The binder covers a mostly helical patch on a bacterial AHH domain-containing protein. Hydrophobic side chains lie among charged ones here, and a short loop runs between two of the helices. The binder is an antibody Fv, a paired heavy and light variable domain.

Target: MGIKSGSKAGIKSGTTTKPNQVHHYATNKSKTYTPQLEEIANRYGLDLDDAWNKDLLPHQGRHPNAYHEYVLDSMKQFDNIAQGDKDIFLKLFDNLKNNVKSNPDMLYKDYWK

Starting design: VH: EVHLVESGGALVKPGGSLKLSCAASGFTFSEYAMSWVRQTPDKRLEWVATINWNGGSTYYPDSVKGQFTISRDNAKNTLYLQMSSLKSEDTAMYYCSIIENGALKYWGQGTSVTVSS VL: DVLMTQTPLSLPVSLGDQASISCKSSQSSEEFFGLTLLEWYLQKPGQSPKLLVYKVSNRASGVPDRFSGSGSGTDFTLKISRVEAEDLGTYYCFQIGISSRAFGGGTKLEIK

Co-folded model of the target and the binder:
Amino acid sequence: MGIKSGSKAGIKSGTTTKPNQVHHYATNKSKTYTPQLEEIANRYGLDLDDAWNKDLLPHQGRHPNAYHEYVLDSMKQFDNIAQGDKDIFLKLFDNLKNNVKSNPDMLYKDYWK
Amino acid sequence: EVHLVESGGALVKPGGSLKLSCAASGFTFSEYAMSWVRQTPDKRLEWVATINWNGGSTYYPDSVKGQFTISRDNAKNTLYLQMSSLKSEDTAMYYCSIIENGALKYWGQGTSVTVSS
Amino acid sequence: DVLMTQTPLSLPVSLGDQASISCKSSQSSEEFFGLTLLEWYLQKPGQSPKLLVYKVSNRASGVPDRFSGSGSGTDFTLKISRVEAEDLGTYYCFQIGISSRAFGGGTKLEIK
Repeated sequence: MGIKSGSKAGIKSGTTTKPNQVHHYATNKSKTYTPQLEEIANRYGLDLDDAWNKDLLPHQGRHPNAYHEYVLDSMKQFDNIAQGDKDIFLKLFDNLKNNVKSNPDMLYKDYWK
Repeated sequence: EVHLVESGGALVKPGGSLKLSCAASGFTFSEYAMSWVRQTPDKRLEWVATINWNGGSTYYPDSVKGQFTISRDNAKNTLYLQMSSLKSEDTAMYYCSIIENGALKYWGQGTSVTVSS
Repeated sequence: DVLMTQTPLSLPVSLGDQASISCKSSQSSEEFFGLTLLEWYLQKPGQSPKLLVYKVSNRASGVPDRFSGSGSGTDFTLKISRVEAEDLGTYYCFQIGISSRAFGGGTKLEIK
């Protein structure tokens, strides 16, 4: 399976107010995913707590495993393409960030169902 | 000024082994991924190995996987290629190169490997 | 595996001519979130290859603007608007994909 750009989910009913909070695209708070994400990031000398991995976004609550799997699978593909080239890895990751920003429903479980 | 100088090329018999070196200067070696590329006598170019900044990840085409090992010593600013079970098709000029922004930006002058009975 | 086919194999020119070199991939060039990694290198006689163009159309530092790269999908082209003596040598394309890194077979630019 190649890199997914994500699918736009339909508009959900209901209104939520979501505060702007710092979002780590590659999570630094998961016993399952963080070690794997750190291993890939370390291949490029990158720290998950640095600015490349963060934006202030309207979001709240925990994010589903499917979202974290999307990020991990994407980073594995970016590593295959970049093969240690930090500039290329970061360009691909920046494009992943843009995909999430354009599809913020990806941060929630109903998107992945 | 970026300098890359390959060495260790030799005439070897089939089945033999050889270790190539690439001495680097003029840039912060430990910040860059590096590659080996070979040019066979018919002038074809082939990528043969890539290594990340700290040596923790290595990448090879299937044609040399298990036969070649890329490594680096960042304290000595040196890149290596260990070649084993050499065959006549491994005869080539071997270049090291710096990877930047998707490209093989700087190349050394090459070191010649000949595999012949 | 991806095969990169360059044409022509040999391209005889007079100085001042326009030259055009084709590189075709056996599979569509992969875009990775909008990124296509296709490069051109020149190897002058007796020298190592040098980067001319990366990411399809970006000239490397110090490369004259008479060199231009273009293309998408399976088809890529390097053009030289007015060939100079320093441009003679062998040109190689190089494609980076998910599972491949492949050079074309080369195009020798030489005097008629």

Every structure and outcome here is computed rather than measured, with each edit's effect inferred from a prediction of the complex. Numbering is sequential along each chain. Binder residues are marked heavy or light, and unmarked residues belong to the target. Each step edits the current lead, initially the starting design.

## Step 1: Around the target's loop

Heavy G102 hydrogen-bonds to D85 through its backbone, light K55 grazes I88, and light R101 hydrogen-bonds to Q83 and the I81 backbone. Is heavy G102L + light K55G + light R101F favourable for binding?

It is predicted to be strongly unfavourable. The leucine meets I81, A82 and I88, the glycine makes no steady contact, and the phenylalanine rests on Q83. The new packing probably cannot repay the lost hydrogen bonds.

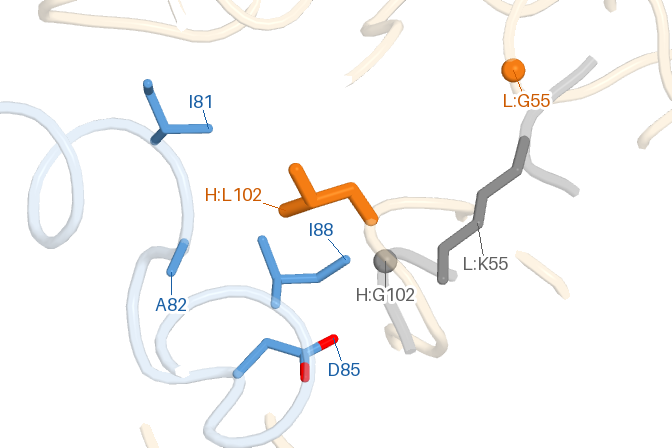
Heavy G102L + light K55G near I81, A82, D85 and I88, with old side chains gray, new ones orange and target residues blue. These views use one predicted model apiece and draw its polar contacts as dashes; only those that persist from model to model count as bonds in the text.

## Step 2: Three aromatic rings

Heavy I99 touches D85, light L35 lies against I88, K91 and L92, and light I98 meets I81. How does heavy I99Y + light L35Y + light I98H alter recognition?

Predicted recognition worsens. Heavy Y99 still touches D85, but light Y35 keeps only K91 and the histidine just brushes N80 and I81. Thinner hydrophobic packing is a plausible cause.

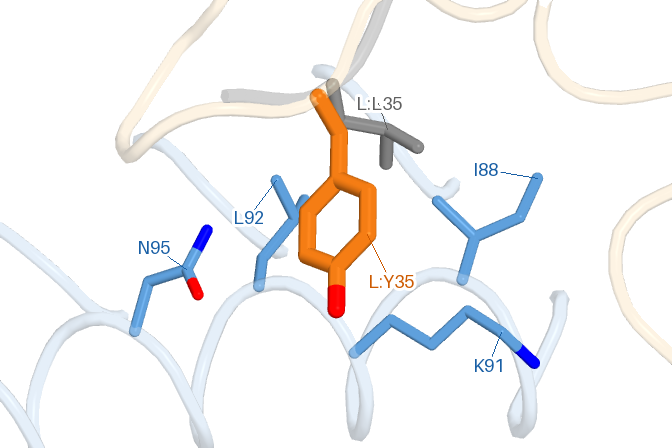
Light L35Y beside I88, K91, L92 and N95.

## Step 3: Across both chains

Heavy Y59 hydrogen-bonds to D79 and touches Q83, heavy G102 holds D85, and light F33 sits against F78, N95 and L96. With heavy Y59L + heavy G102K + light F33Y, does the binder become less sticky?

Yes, far less, by prediction. The variant has no reliable modelled placement, so contacts cannot explain the result.

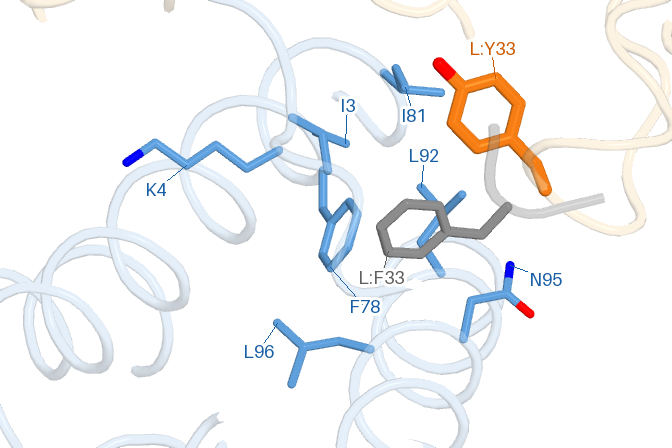
Light F33Y with target residues including F78, I81, L92, N95 and L96.

## Step 4: Beside R43

Heavy S57 only skims R43. Is heavy S57H favourable or unfavourable?

Favourable, in the prediction, and this becomes the current lead. The histidine hydrogen-bonds to R43 and packs against it, while light I96 gains contact with I81. A longer polar side chain seems to bridge a gap that serine leaves open.

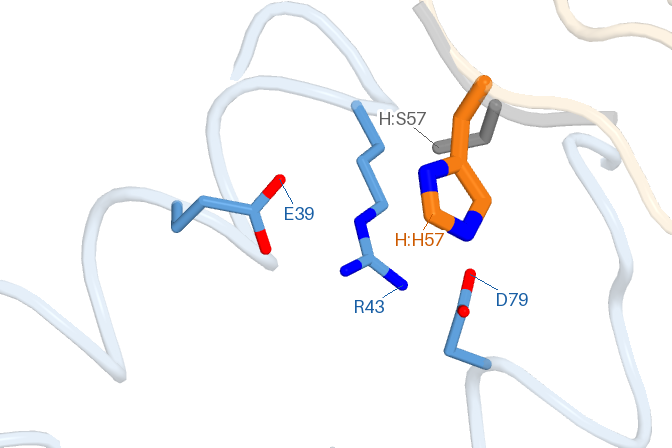
Heavy S57H near E39, R43 and D79.

## Step 5: The CDR3 loops

Heavy I99 touches D85, light I96 touches I81, and light S99 has no steady partner. What does heavy I99K + light I96V + light S99N do to recognition?

Modelled recognition improves, and all three edits carry forward. The lysine lies against Q83, the valine grazes I81, and the asparagine finds no partner. A positive charge may suit this acidic neighbourhood, but no salt bridge appears and the contacts leave the gain unexplained.

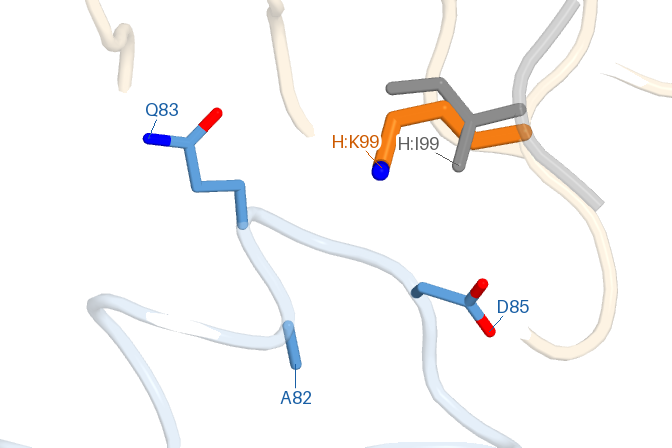
Heavy I99K near A82, Q83 and D85.

## Step 6: Along the helices

Light F33 contacts F78, N95 and L96, light L35 contacts I88, K91 and L92, and light I98 contacts I81. Does light F33Y + light L35D + light I98F loosen the grip?

Yes, the predicted grip is weaker. The tyrosine adds a hydrogen bond to Q77, the aspartate forms a salt bridge with K91, and the phenylalanine meets Q77. However, light 35 gives up its hydrophobic contacts, and light R101 loses a bond it had gained to the N80 backbone. Those losses may outweigh the new polar pairs.

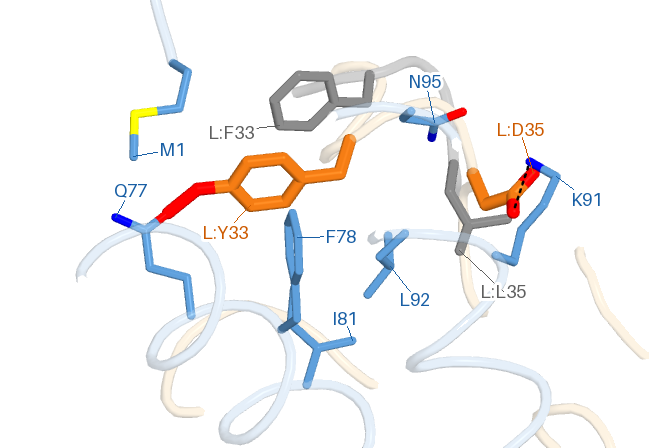
Light F33Y + light L35D with target residues including Q77, F78, K91, L92 and N95.

## Step 7: Near Y44 and I81

Heavy W53 hydrogen-bonds to the R43 backbone and covers Y44 and G45. Light I98 touches I81, while light S100 makes no lasting contact. Does heavy W53F + light I98V + light S100D favour binding?

It is predicted to, and all three edits join the current lead. Phenylalanine gives up the hydrogen bond but packs against R43, Y44 and G45. Valine touches both Q77 and I81, and aspartate stays unpaired. The smaller side chains may fit more snugly, though no one edit can take the credit.

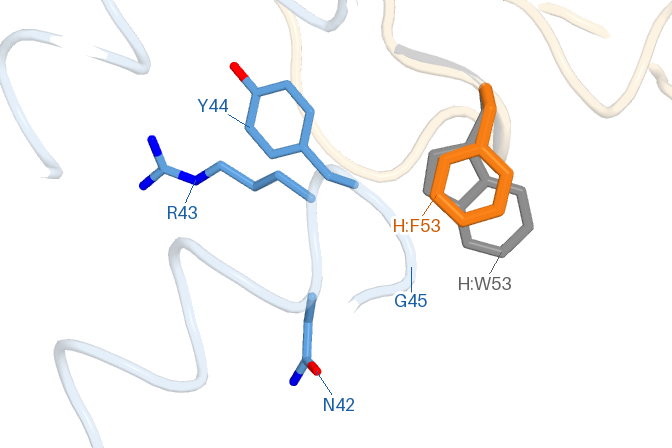
Heavy W53F beside N42, R43, Y44 and G45.

## Step 8: Three heavy-chain positions

Heavy F53 covers R43 through G45, heavy Y59 hydrogen-bonds to D79, and heavy N101 touches D87 and bonds to D85 through its backbone. How does recognition respond to heavy F53M + heavy Y59H + heavy N101Y?

Computed recognition worsens sharply. Methionine retains only Y44, and histidine touches D79 and Q83 without the hydrogen bond. Heavy Y101 preserves the old contacts, so the first two edits are the likelier causes.

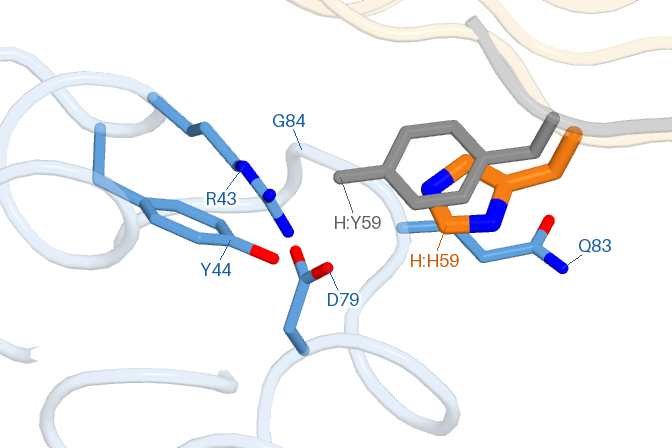
Heavy Y59H near R43, Y44, D79, Q83 and G84.

## Step 9: At the end of a helix

Light R101 hydrogen-bonds to Q83 and the backbones of N80 and I81. Is the light R101M variant less sticky?

Yes, it is expected to be. Methionine still lies against Q83 but makes none of those bonds. This lone edit suggests that arginine's polar tip matters, probably by satisfying backbone carbonyls where the helix ends.

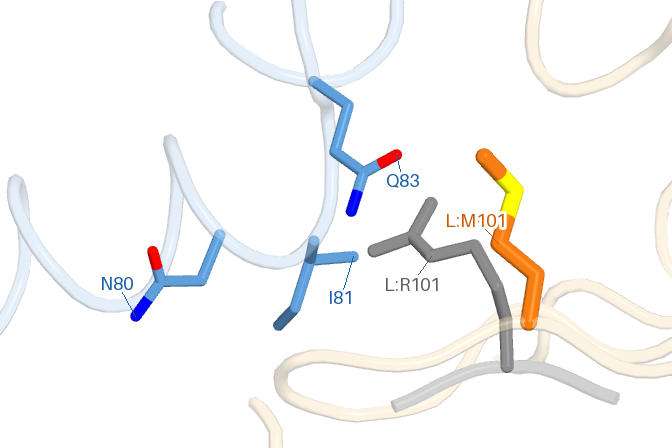
Light R101M beside N80, I81 and Q83.

## Step 10: Either side of I81

Heavy Y59 bonds to D79, light L37 touches I88, and light G97 brushes N80 and I81. Is heavy Y59L + light L37Y + light G97L good or bad for binding?

The prediction is strongly unfavourable. Light Y37 adds I81 and light L97 barely reaches it, while heavy L59 keeps Q83 but loses D79. That loss may contribute, along with heavy W47 leaving Q83.

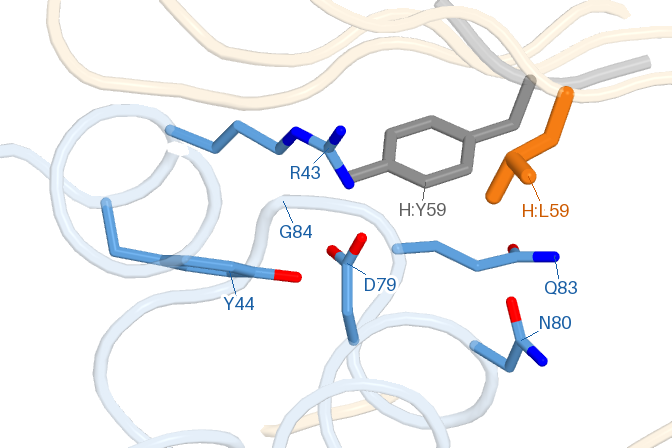
Heavy Y59L with target residues including D79, N80, Q83 and G84.

## Step 11: An acid and two rings

Heavy Y59 engages D79 and Q83, light F32 rests on I81, and light K55 skims I88. How does heavy Y59D + light F32Y + light K55F change recognition?

It is modelled as much poorer. The tyrosine keeps I81 and the phenylalanine packs against I88 and K91. The aspartate bonds to Q83 but loses D79, which may repel it, and heavy H57 loses its bond to R43.

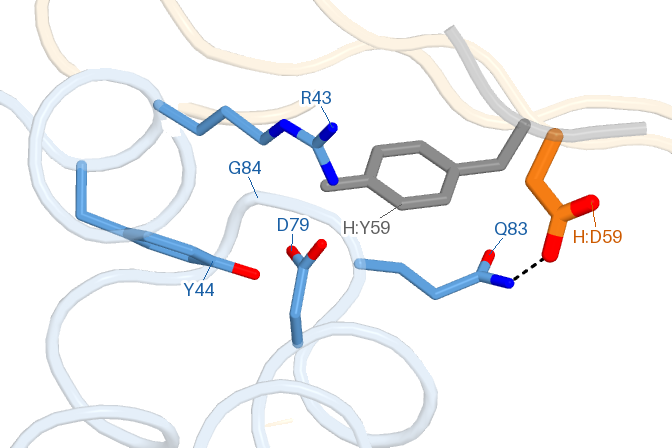
Heavy Y59D near R43, Y44, D79, Q83 and G84.

## Step 12: Facing D85

Heavy E100 grazes D85 and D87, heavy G102 bonds to D85, and light V98 touches Q77 and I81. Does heavy E100L + heavy G102L + light V98P reduce stickiness?

Yes, predicted binding falls steeply. Heavy L100 finds no steady partner, heavy L102 meets D87 and I88, and proline keeps only I81. The backbone bonds from heavy 101 and 102 to D85 vanish, suggesting that this loop needs glycine's small size or flexibility.

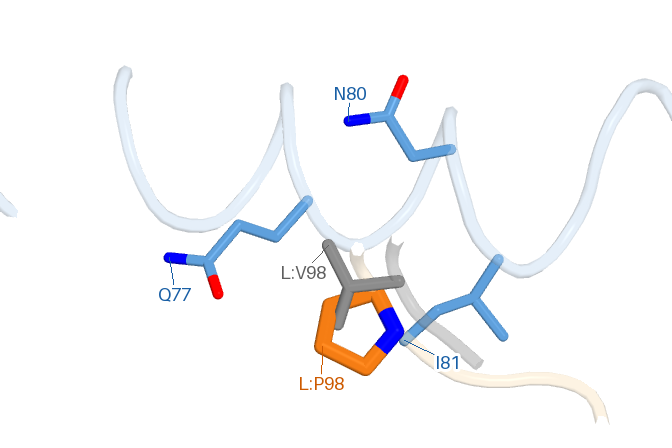
Light V98P beside Q77, N80 and I81.

## Step 13: Over L92

Light L35 now packs against I88 and L92. Is light L35V favourable or unfavourable?

Neither; it looks neutral in the prediction, and the current lead stays. Valine keeps L92 and trades I88 for K91, so either of these aliphatic side chains seems adequate.

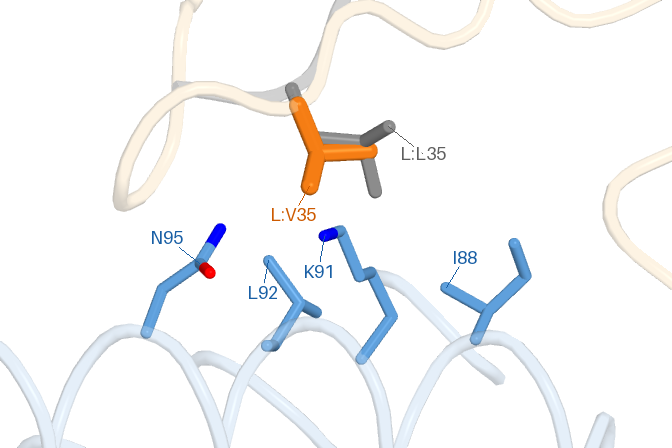
Light L35V beside I88, K91, L92 and N95.

## Step 14: CDR-H2 and CDR-L1

Heavy F53 covers R43 through G45, heavy Y59 bonds to D79, and light E31 has no steady contact. How does heavy F53L + heavy Y59D + light E31Y affect recognition?

Predicted recognition is far worse. No dependable binding arrangement emerges, so the cause cannot be read from contacts.

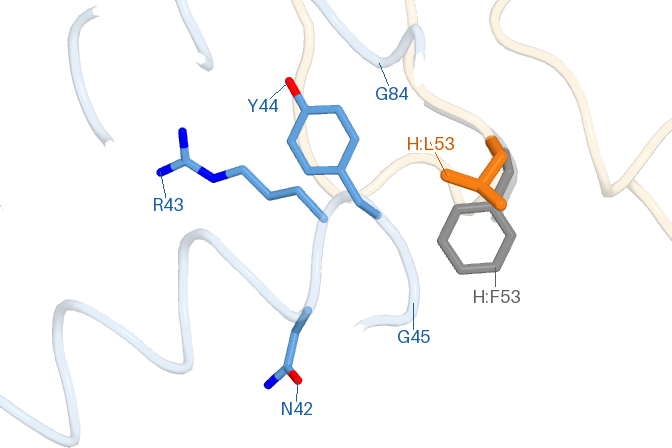
Heavy F53L, laid onto the earlier design's pose, near N42, R43, Y44, G45 and G84.

## What this target wants

The best design comes from step 7, with a confidently modelled interface and far better predicted binding than the start. It carries heavy W53F + S57H + I99K and light I96V + I98V + S99N + S100D.

Final design: VH: EVHLVESGGALVKPGGSLKLSCAASGFTFSEYAMSWVRQTPDKRLEWVATINFNGGHTYYPDSVKGQFTISRDNAKNTLYLQMSSLKSEDTAMYYCSIKENGALKYWGQGTSVTVSS VL: DVLMTQTPLSLPVSLGDQASISCKSSQSSEEFFGLTLLEWYLQKPGQSPKLLVYKVSNRASGVPDRFSGSGSGTDFTLKISRVEAEDLGTYYCFQVGVNDRAFGGGTKLEIK

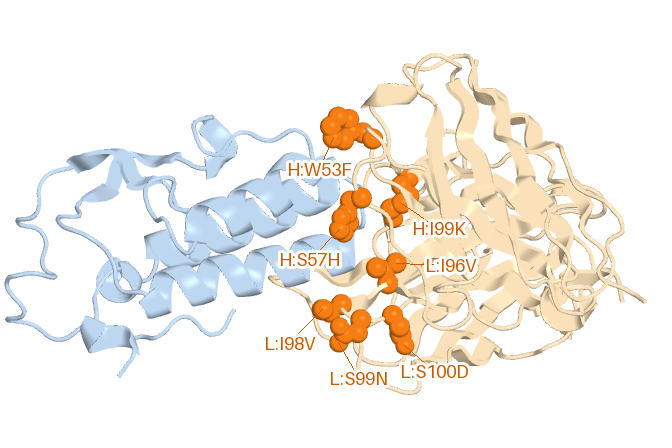
The final complex, with the target pale blue, the binder pale orange and side chains that differ from the start as orange spheres.

The predictions favour hydrogen bonding around the target's loop and compact hydrophobic packing on its helices. The clearest evidence, from single edits, supports histidine at heavy 57 against R43, arginine at light 101 for N80, I81 and Q83, and leucine or valine at light 35 over L92.

Grouped edits more tentatively favour tyrosine at heavy 59 for D79, glycine at heavy 102 for D85, and lysine at heavy 99 beside Q83. They also favour phenylalanine at heavy 53 over Y44 and at light 33 against F78, with valine at light 98 on I81.

The changes to avoid are those that trade the hydrogen bonds to D79, D85 or the N80–I81 backbone for greasy contact, and probably those that put a ring or an acid at light 35.